Scientist: The target is a LysR-family transcriptional regulator from Enterobacterales: MSKDKAITLESLRVMDAIDRRGSFAAAADELNRVPSALSYTMQKLEEDLDVVLFDRSGHRTKFTNVGRMLLERGRILLEAADKLTSDAEALARGLGATYYDCV

The starting antibody Fv is: VH: QVQLQQSGPRLVRPSQTLSLTCAISGDSISSSSLRWSWIRQSPSRGLEWLGRTSYYSRFLNDYAVSVKSRITVNPDTSRNQFTLQLNSVTPEDTALYYCARVRNGLLEPMYAFDYWGQGTLVTVSS VL: QSALTQPASVSGSPGQSITISCTGTSSDVEDLYYLSWYQQHPDKAPKVLLYEATKRASGVSSRFSGSKSGNTASLTISGLQAEDQADYHCSSYASSPTWVFGGGTKLTVL

What does the site look like?

Colleague: All structures and outcomes here are computed predictions, with no lab measurement behind them. Numbering runs sequentially along each chain, without an antibody scheme.

The site is mostly helical. VH R52 forms a salt bridge with target E72, VH S32 hydrogen-bonds to target E79, and VH Y56 lies against target D16, R75 and L78. VH L106 covers target R73, I76 and L77. VL Y93, S95 and P97 gather around target R68, while VL D28 pairs with target K62.

Scientist: What does VL Y34A do in the first round?

Colleague: It is expected to enhance affinity, and becomes the parent. The CDR-L1 tyrosine rests on target M69. Alanine makes no lasting contact, but neighbouring VL Y33 now meets that methionine. Removing one ring may give the other room to settle.

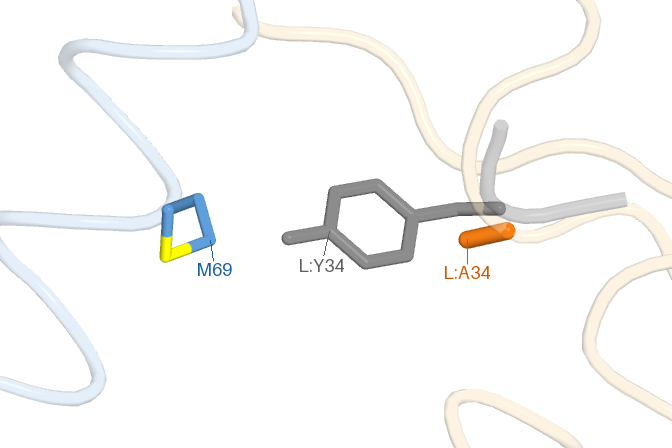
VL Y34A beside target M69, with the old side chain gray, the new one orange and target residues blue. In every panel, a dashed line is a polar contact in that particular model; only those that persist from model to model count as bonds in the text.

Scientist: And VL A57P, in CDR-L2?

Colleague: That variant is predicted to bind more weakly, so alanine stays. It has no stable target contact, yet with proline the complex cannot be modelled reliably. The contacts don't explain this; proline may strain the local backbone.

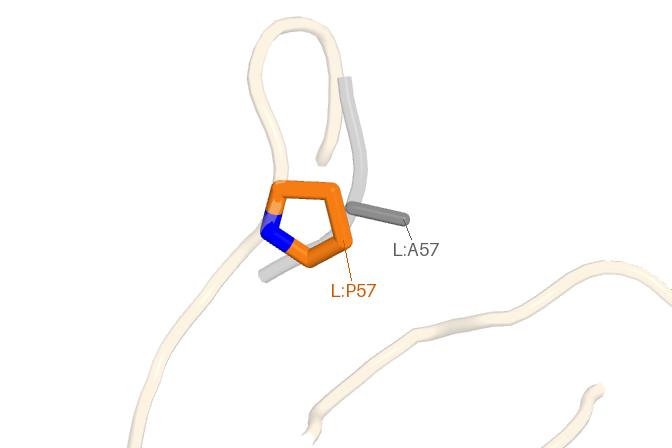
VL A57P, with no target residue near enough to draw.

Scientist: What about VL D31F?

Colleague: Predicted affinity is about the same, and the parent stands. The CDR-L1 aspartate hydrogen-bonds to target N65, which phenylalanine only grazes. VL D28 also loses its salt bridge to target K62, while VL Y33 gains a hydrogen bond to the target N65 backbone. The gain may offset the losses.

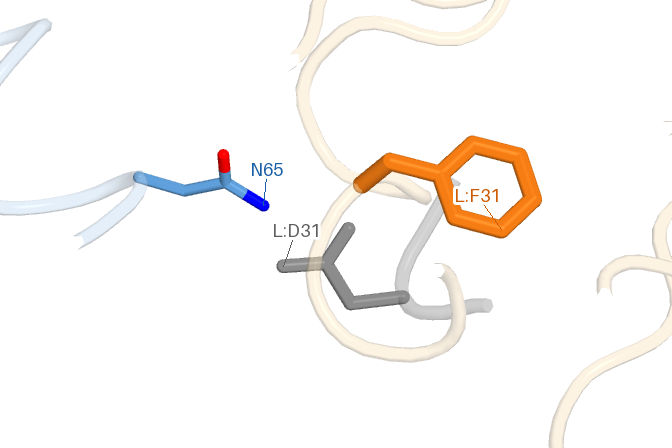
VL D31F beside target N65.

Scientist: How does VH G105N fare?

Colleague: It is expected to reduce affinity sharply, so glycine is kept. This CDR-H3 residue just brushes target R73 and I76, and asparagine leaves no trustworthy binding arrangement. Perhaps there is no room for a side chain, or the loop needs glycine's backbone freedom.

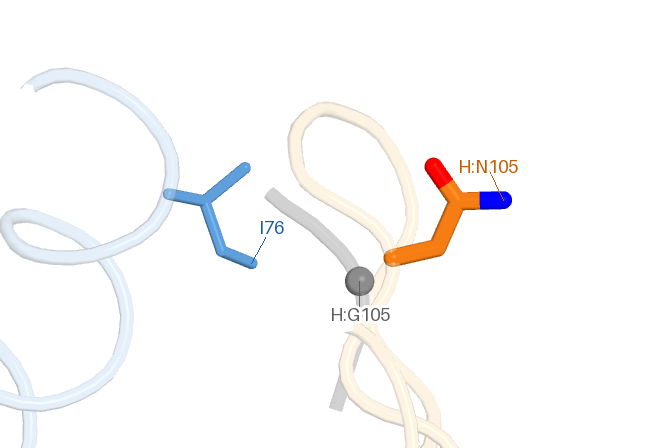
VH G105N beside target I76.

Scientist: And next door, VH N104I?

Colleague: This one is predicted to bind more tightly and is carried forward. Asparagine only skims target E72, R73 and I76, whereas isoleucine packs against target I76. VH Y111 also gains a hydrogen bond to target E72, though the VL D28 bridge to target K62 goes. A branched hydrocarbon plausibly suits the nonpolar patch on this helix better than an amide does.

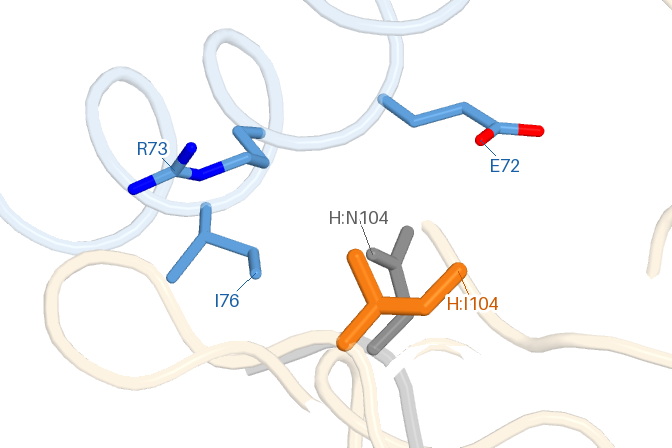
VH N104I with target E72, R73 and I76.

Scientist: What happens with VH Y56D?

Colleague: Much weaker binding is predicted, and the change is dropped. The CDR-H2 tyrosine lies across target D16 and R75; with aspartate, the antibody has no dependable placement. Losing the ring while bringing negative charge near target D16 and E79 is a likely cause.

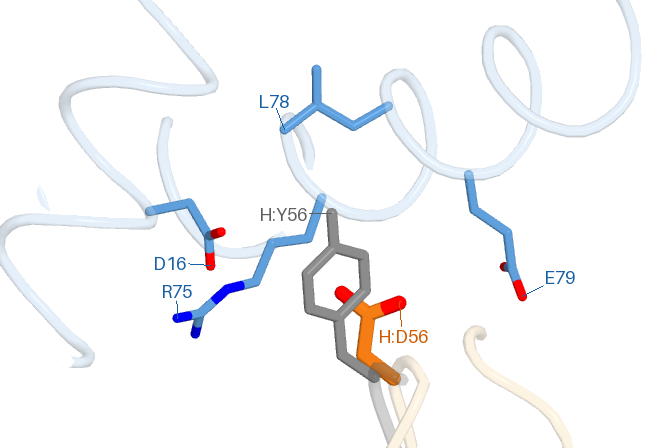
VH Y56D laid onto the parent's pose, with target D16, R75, L78 and E79.

Scientist: And VH Y56A at the same position?

Colleague: Alanine is expected to reduce affinity too, though less severely, so tyrosine remains. It touches target R75 but no longer D16. VH S32 gains packing against target E79, but VH Y111 loses its bond to target E72, and VL S95 lets go of target F63 and T64. Together, the two rounds suggest that the ring itself matters and that an acid adds a further penalty.

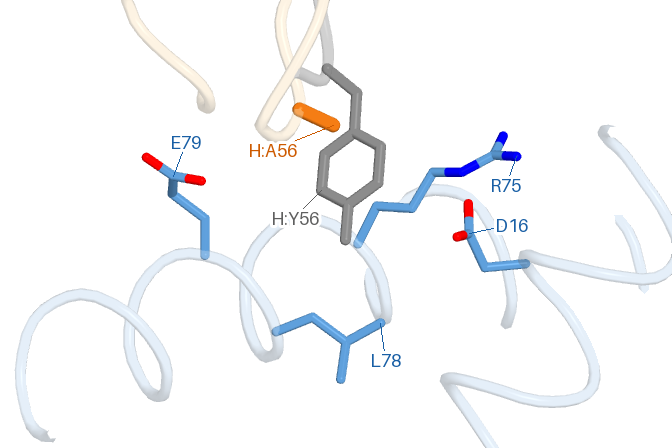
VH Y56A with target D16, R75, L78 and E79.

Scientist: What does VL S95D do in CDR-L3?

Colleague: It leaves expected affinity essentially level and isn't adopted. Serine hydrogen-bonds to the target F63 backbone and contacts target T64 and N65. Aspartate instead makes a salt bridge to target K62 and a backbone hydrogen bond with target R68, while VL Y33 comes off target M69. The new charge pair seems only to repay what is lost.

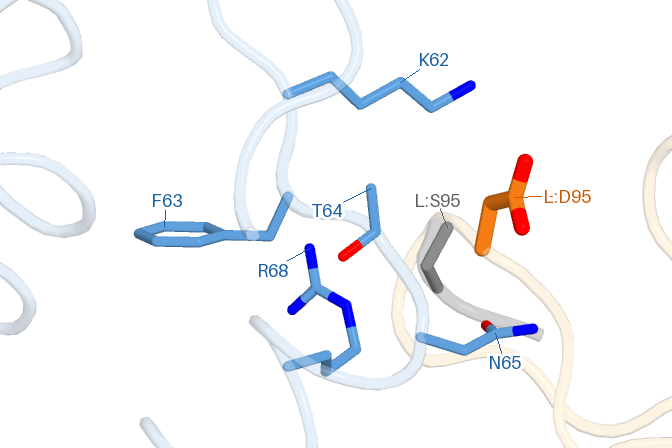
VL S95D with target K62, F63, T64, N65 and R68.

Scientist: How about VH Y111K?

Colleague: A large drop in affinity is predicted, so the parent is retained. This CDR-H3 tyrosine hydrogen-bonds to target E72. Lysine could in principle pair with that acid, but no reliable complex emerges. Nearby target R73 may repel it, or the ring may support the loop.

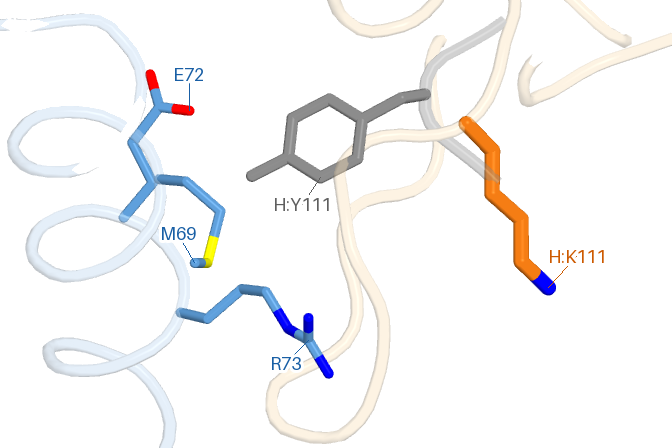
VH Y111K laid onto the parent's pose, with target M69, E72 and R73.

Scientist: And VH P109W, in the same loop?

Colleague: It is predicted to bind far more weakly, and proline stays. Both residues rest against target R73, and VH Y56 even gains contact with target E79, so the contacts don't account for it. Proline's compact, rigid ring may hold CDR-H3 in shape.

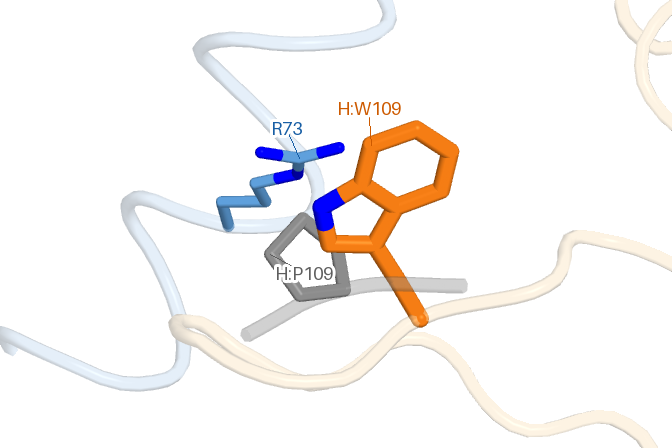
VH P109W beside target R73.

Scientist: What comes of VL A94T?

Colleague: This change is expected to enhance affinity, giving a new parent. In CDR-L3, alanine lightly touches target N65, and threonine just reaches target N65 and R68. Meanwhile VH Y111 loses its bond to target E72, VL Y33 leaves target M69, and VL S95 loses its backbone bond with target N65. The gain isn't evident from these contacts; threonine might steady the loop.

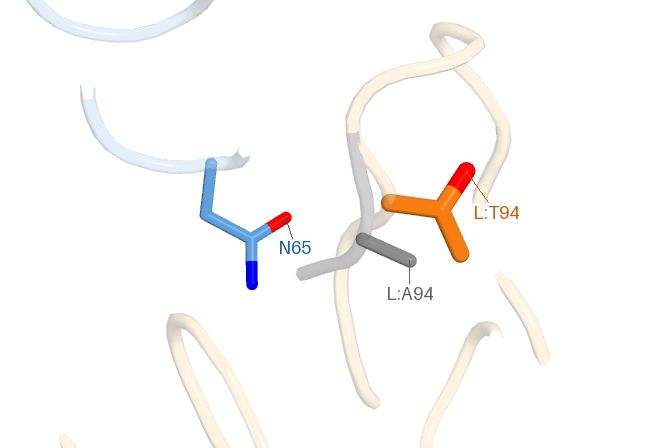
VL A94T beside target N65.

Scientist: What about VL Y33S?

Colleague: Modelled affinity falls steeply, so tyrosine is kept. In this parent it leans on target N65. Serine holds no lasting contact, and VL D31 loses its hydrogen bond to target N65, although VL S95 regains its backbone bond there. The ring probably supplies packing and helps position CDR-L1.

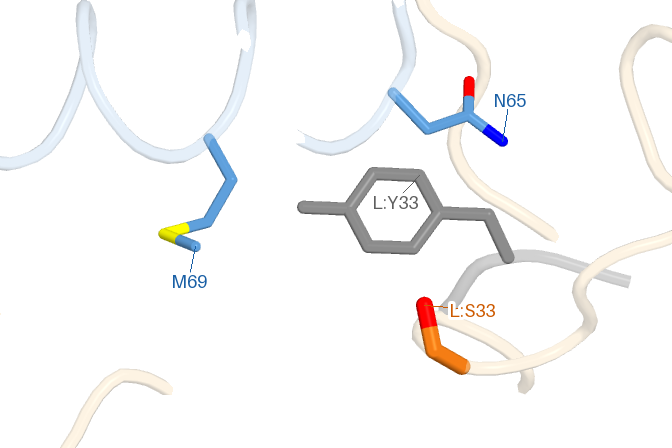
VL Y33S with target N65 and M69.

Scientist: And VH S32N, in CDR-H1?

Colleague: No real shift in affinity is predicted, and serine stays. Asparagine preserves the hydrogen bond to target E79 and adds contact with target I76, while VH Y56 and S57 also engage target E79. Burying more polar groups may cost as much as the extra contacts return.

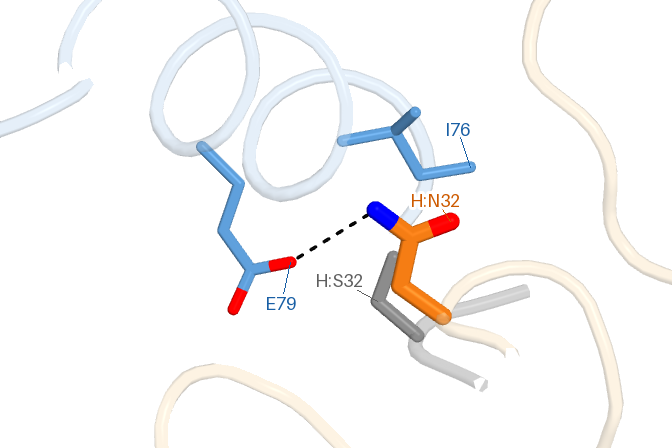
VH S32N with target I76 and E79.

Scientist: What does VL D28E do?

Colleague: It is predicted to bind about as tightly as the parent, which stands. By now the aspartate is only in marginal contact with target K62, and the longer glutamate finds no steady partner. This edge of the interface appears to contribute little.

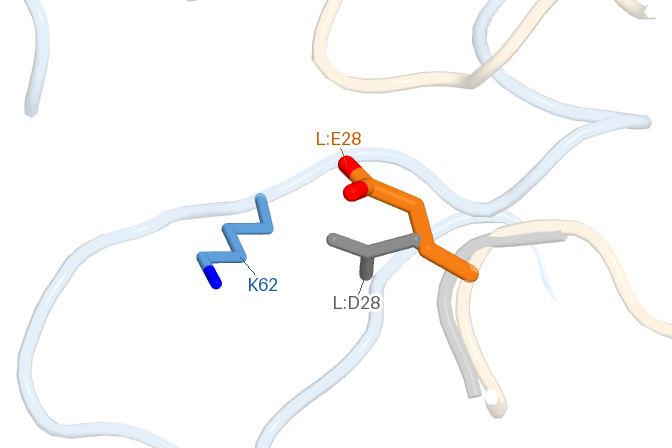
VL D28E beside target K62.

Scientist: And VH F59W?

Colleague: Expected affinity is much the same, so phenylalanine remains. Neither ring at this CDR-H2 position makes a persistent target contact, which fits a neutral swap.

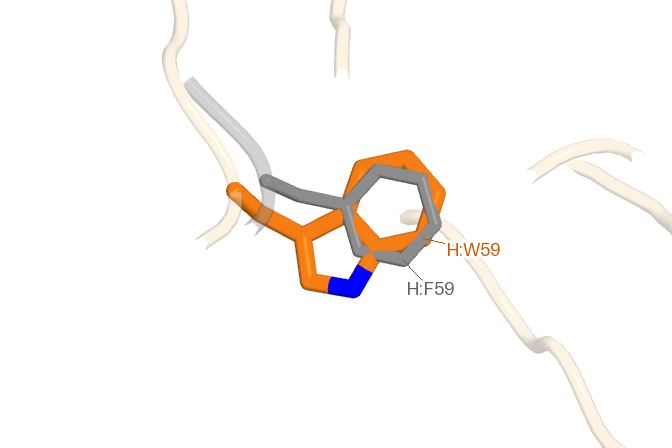
VH F59W, with no target residue near enough to draw.

Scientist: Which design ranks highest overall?

Colleague: The one carrying VL Y34A, VH N104I and VL A94T: VH: QVQLQQSGPRLVRPSQTLSLTCAISGDSISSSSLRWSWIRQSPSRGLEWLGRTSYYSRFLNDYAVSVKSRITVNPDTSRNQFTLQLNSVTPEDTALYYCARVRIGLLEPMYAFDYWGQGTLVTVSS VL: QSALTQPASVSGSPGQSITISCTGTSSDVEDLYALSWYQQHPDKAPKVLLYEATKRASGVSSRFSGSKSGNTASLTISGLQAEDQADYHCSSYTSSPTWVFGGGTKLTVL

It is predicted to bind far more tightly than the start, and its interface is modelled with confidence.

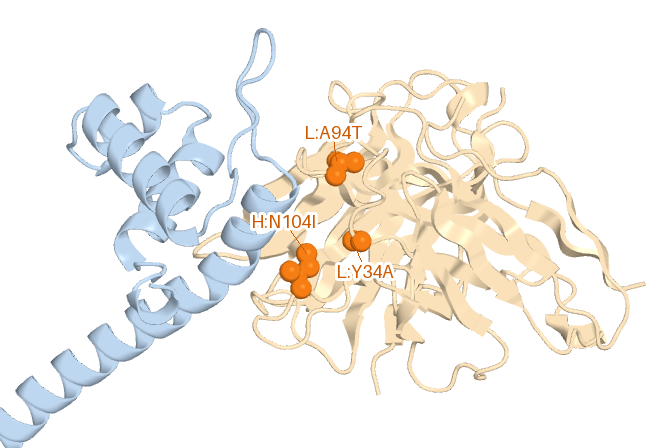
The whole final complex, target pale blue and binder pale orange, with side chains that differ from the start as orange spheres.

Scientist: So what does this target want from a binder?

Colleague: The predictions favor nonpolar cover along target E72 to L77, from VH I104, L106 and P109, with glycine at VH 105. They favor tyrosine at VH 56 against target D16, R75 and L78, and at VL 33 against target N65. Tyrosine also beats lysine at VH 111, although its hydrogen bond doesn't persist. Small alanine suits VL 34, and threonine suits VL 94.

Polar partners complete the interface: VH R52 and VL Y93 for target E72, VH S32 for target E79, and VL S95 for the target F63 backbone. Both serines tolerate the polar replacement tried, while the roles of VH R52, VH L106 and VL Y93 rest on modelled contacts alone.

The predictions disfavor stripping the rings from VH 56 or VL 33, putting an acid near target D16, enlarging VH 105 or 109, and placing proline at VL 57. An extra salt bridge or hydrogen bond at the rim is not enough reason to expect tighter binding.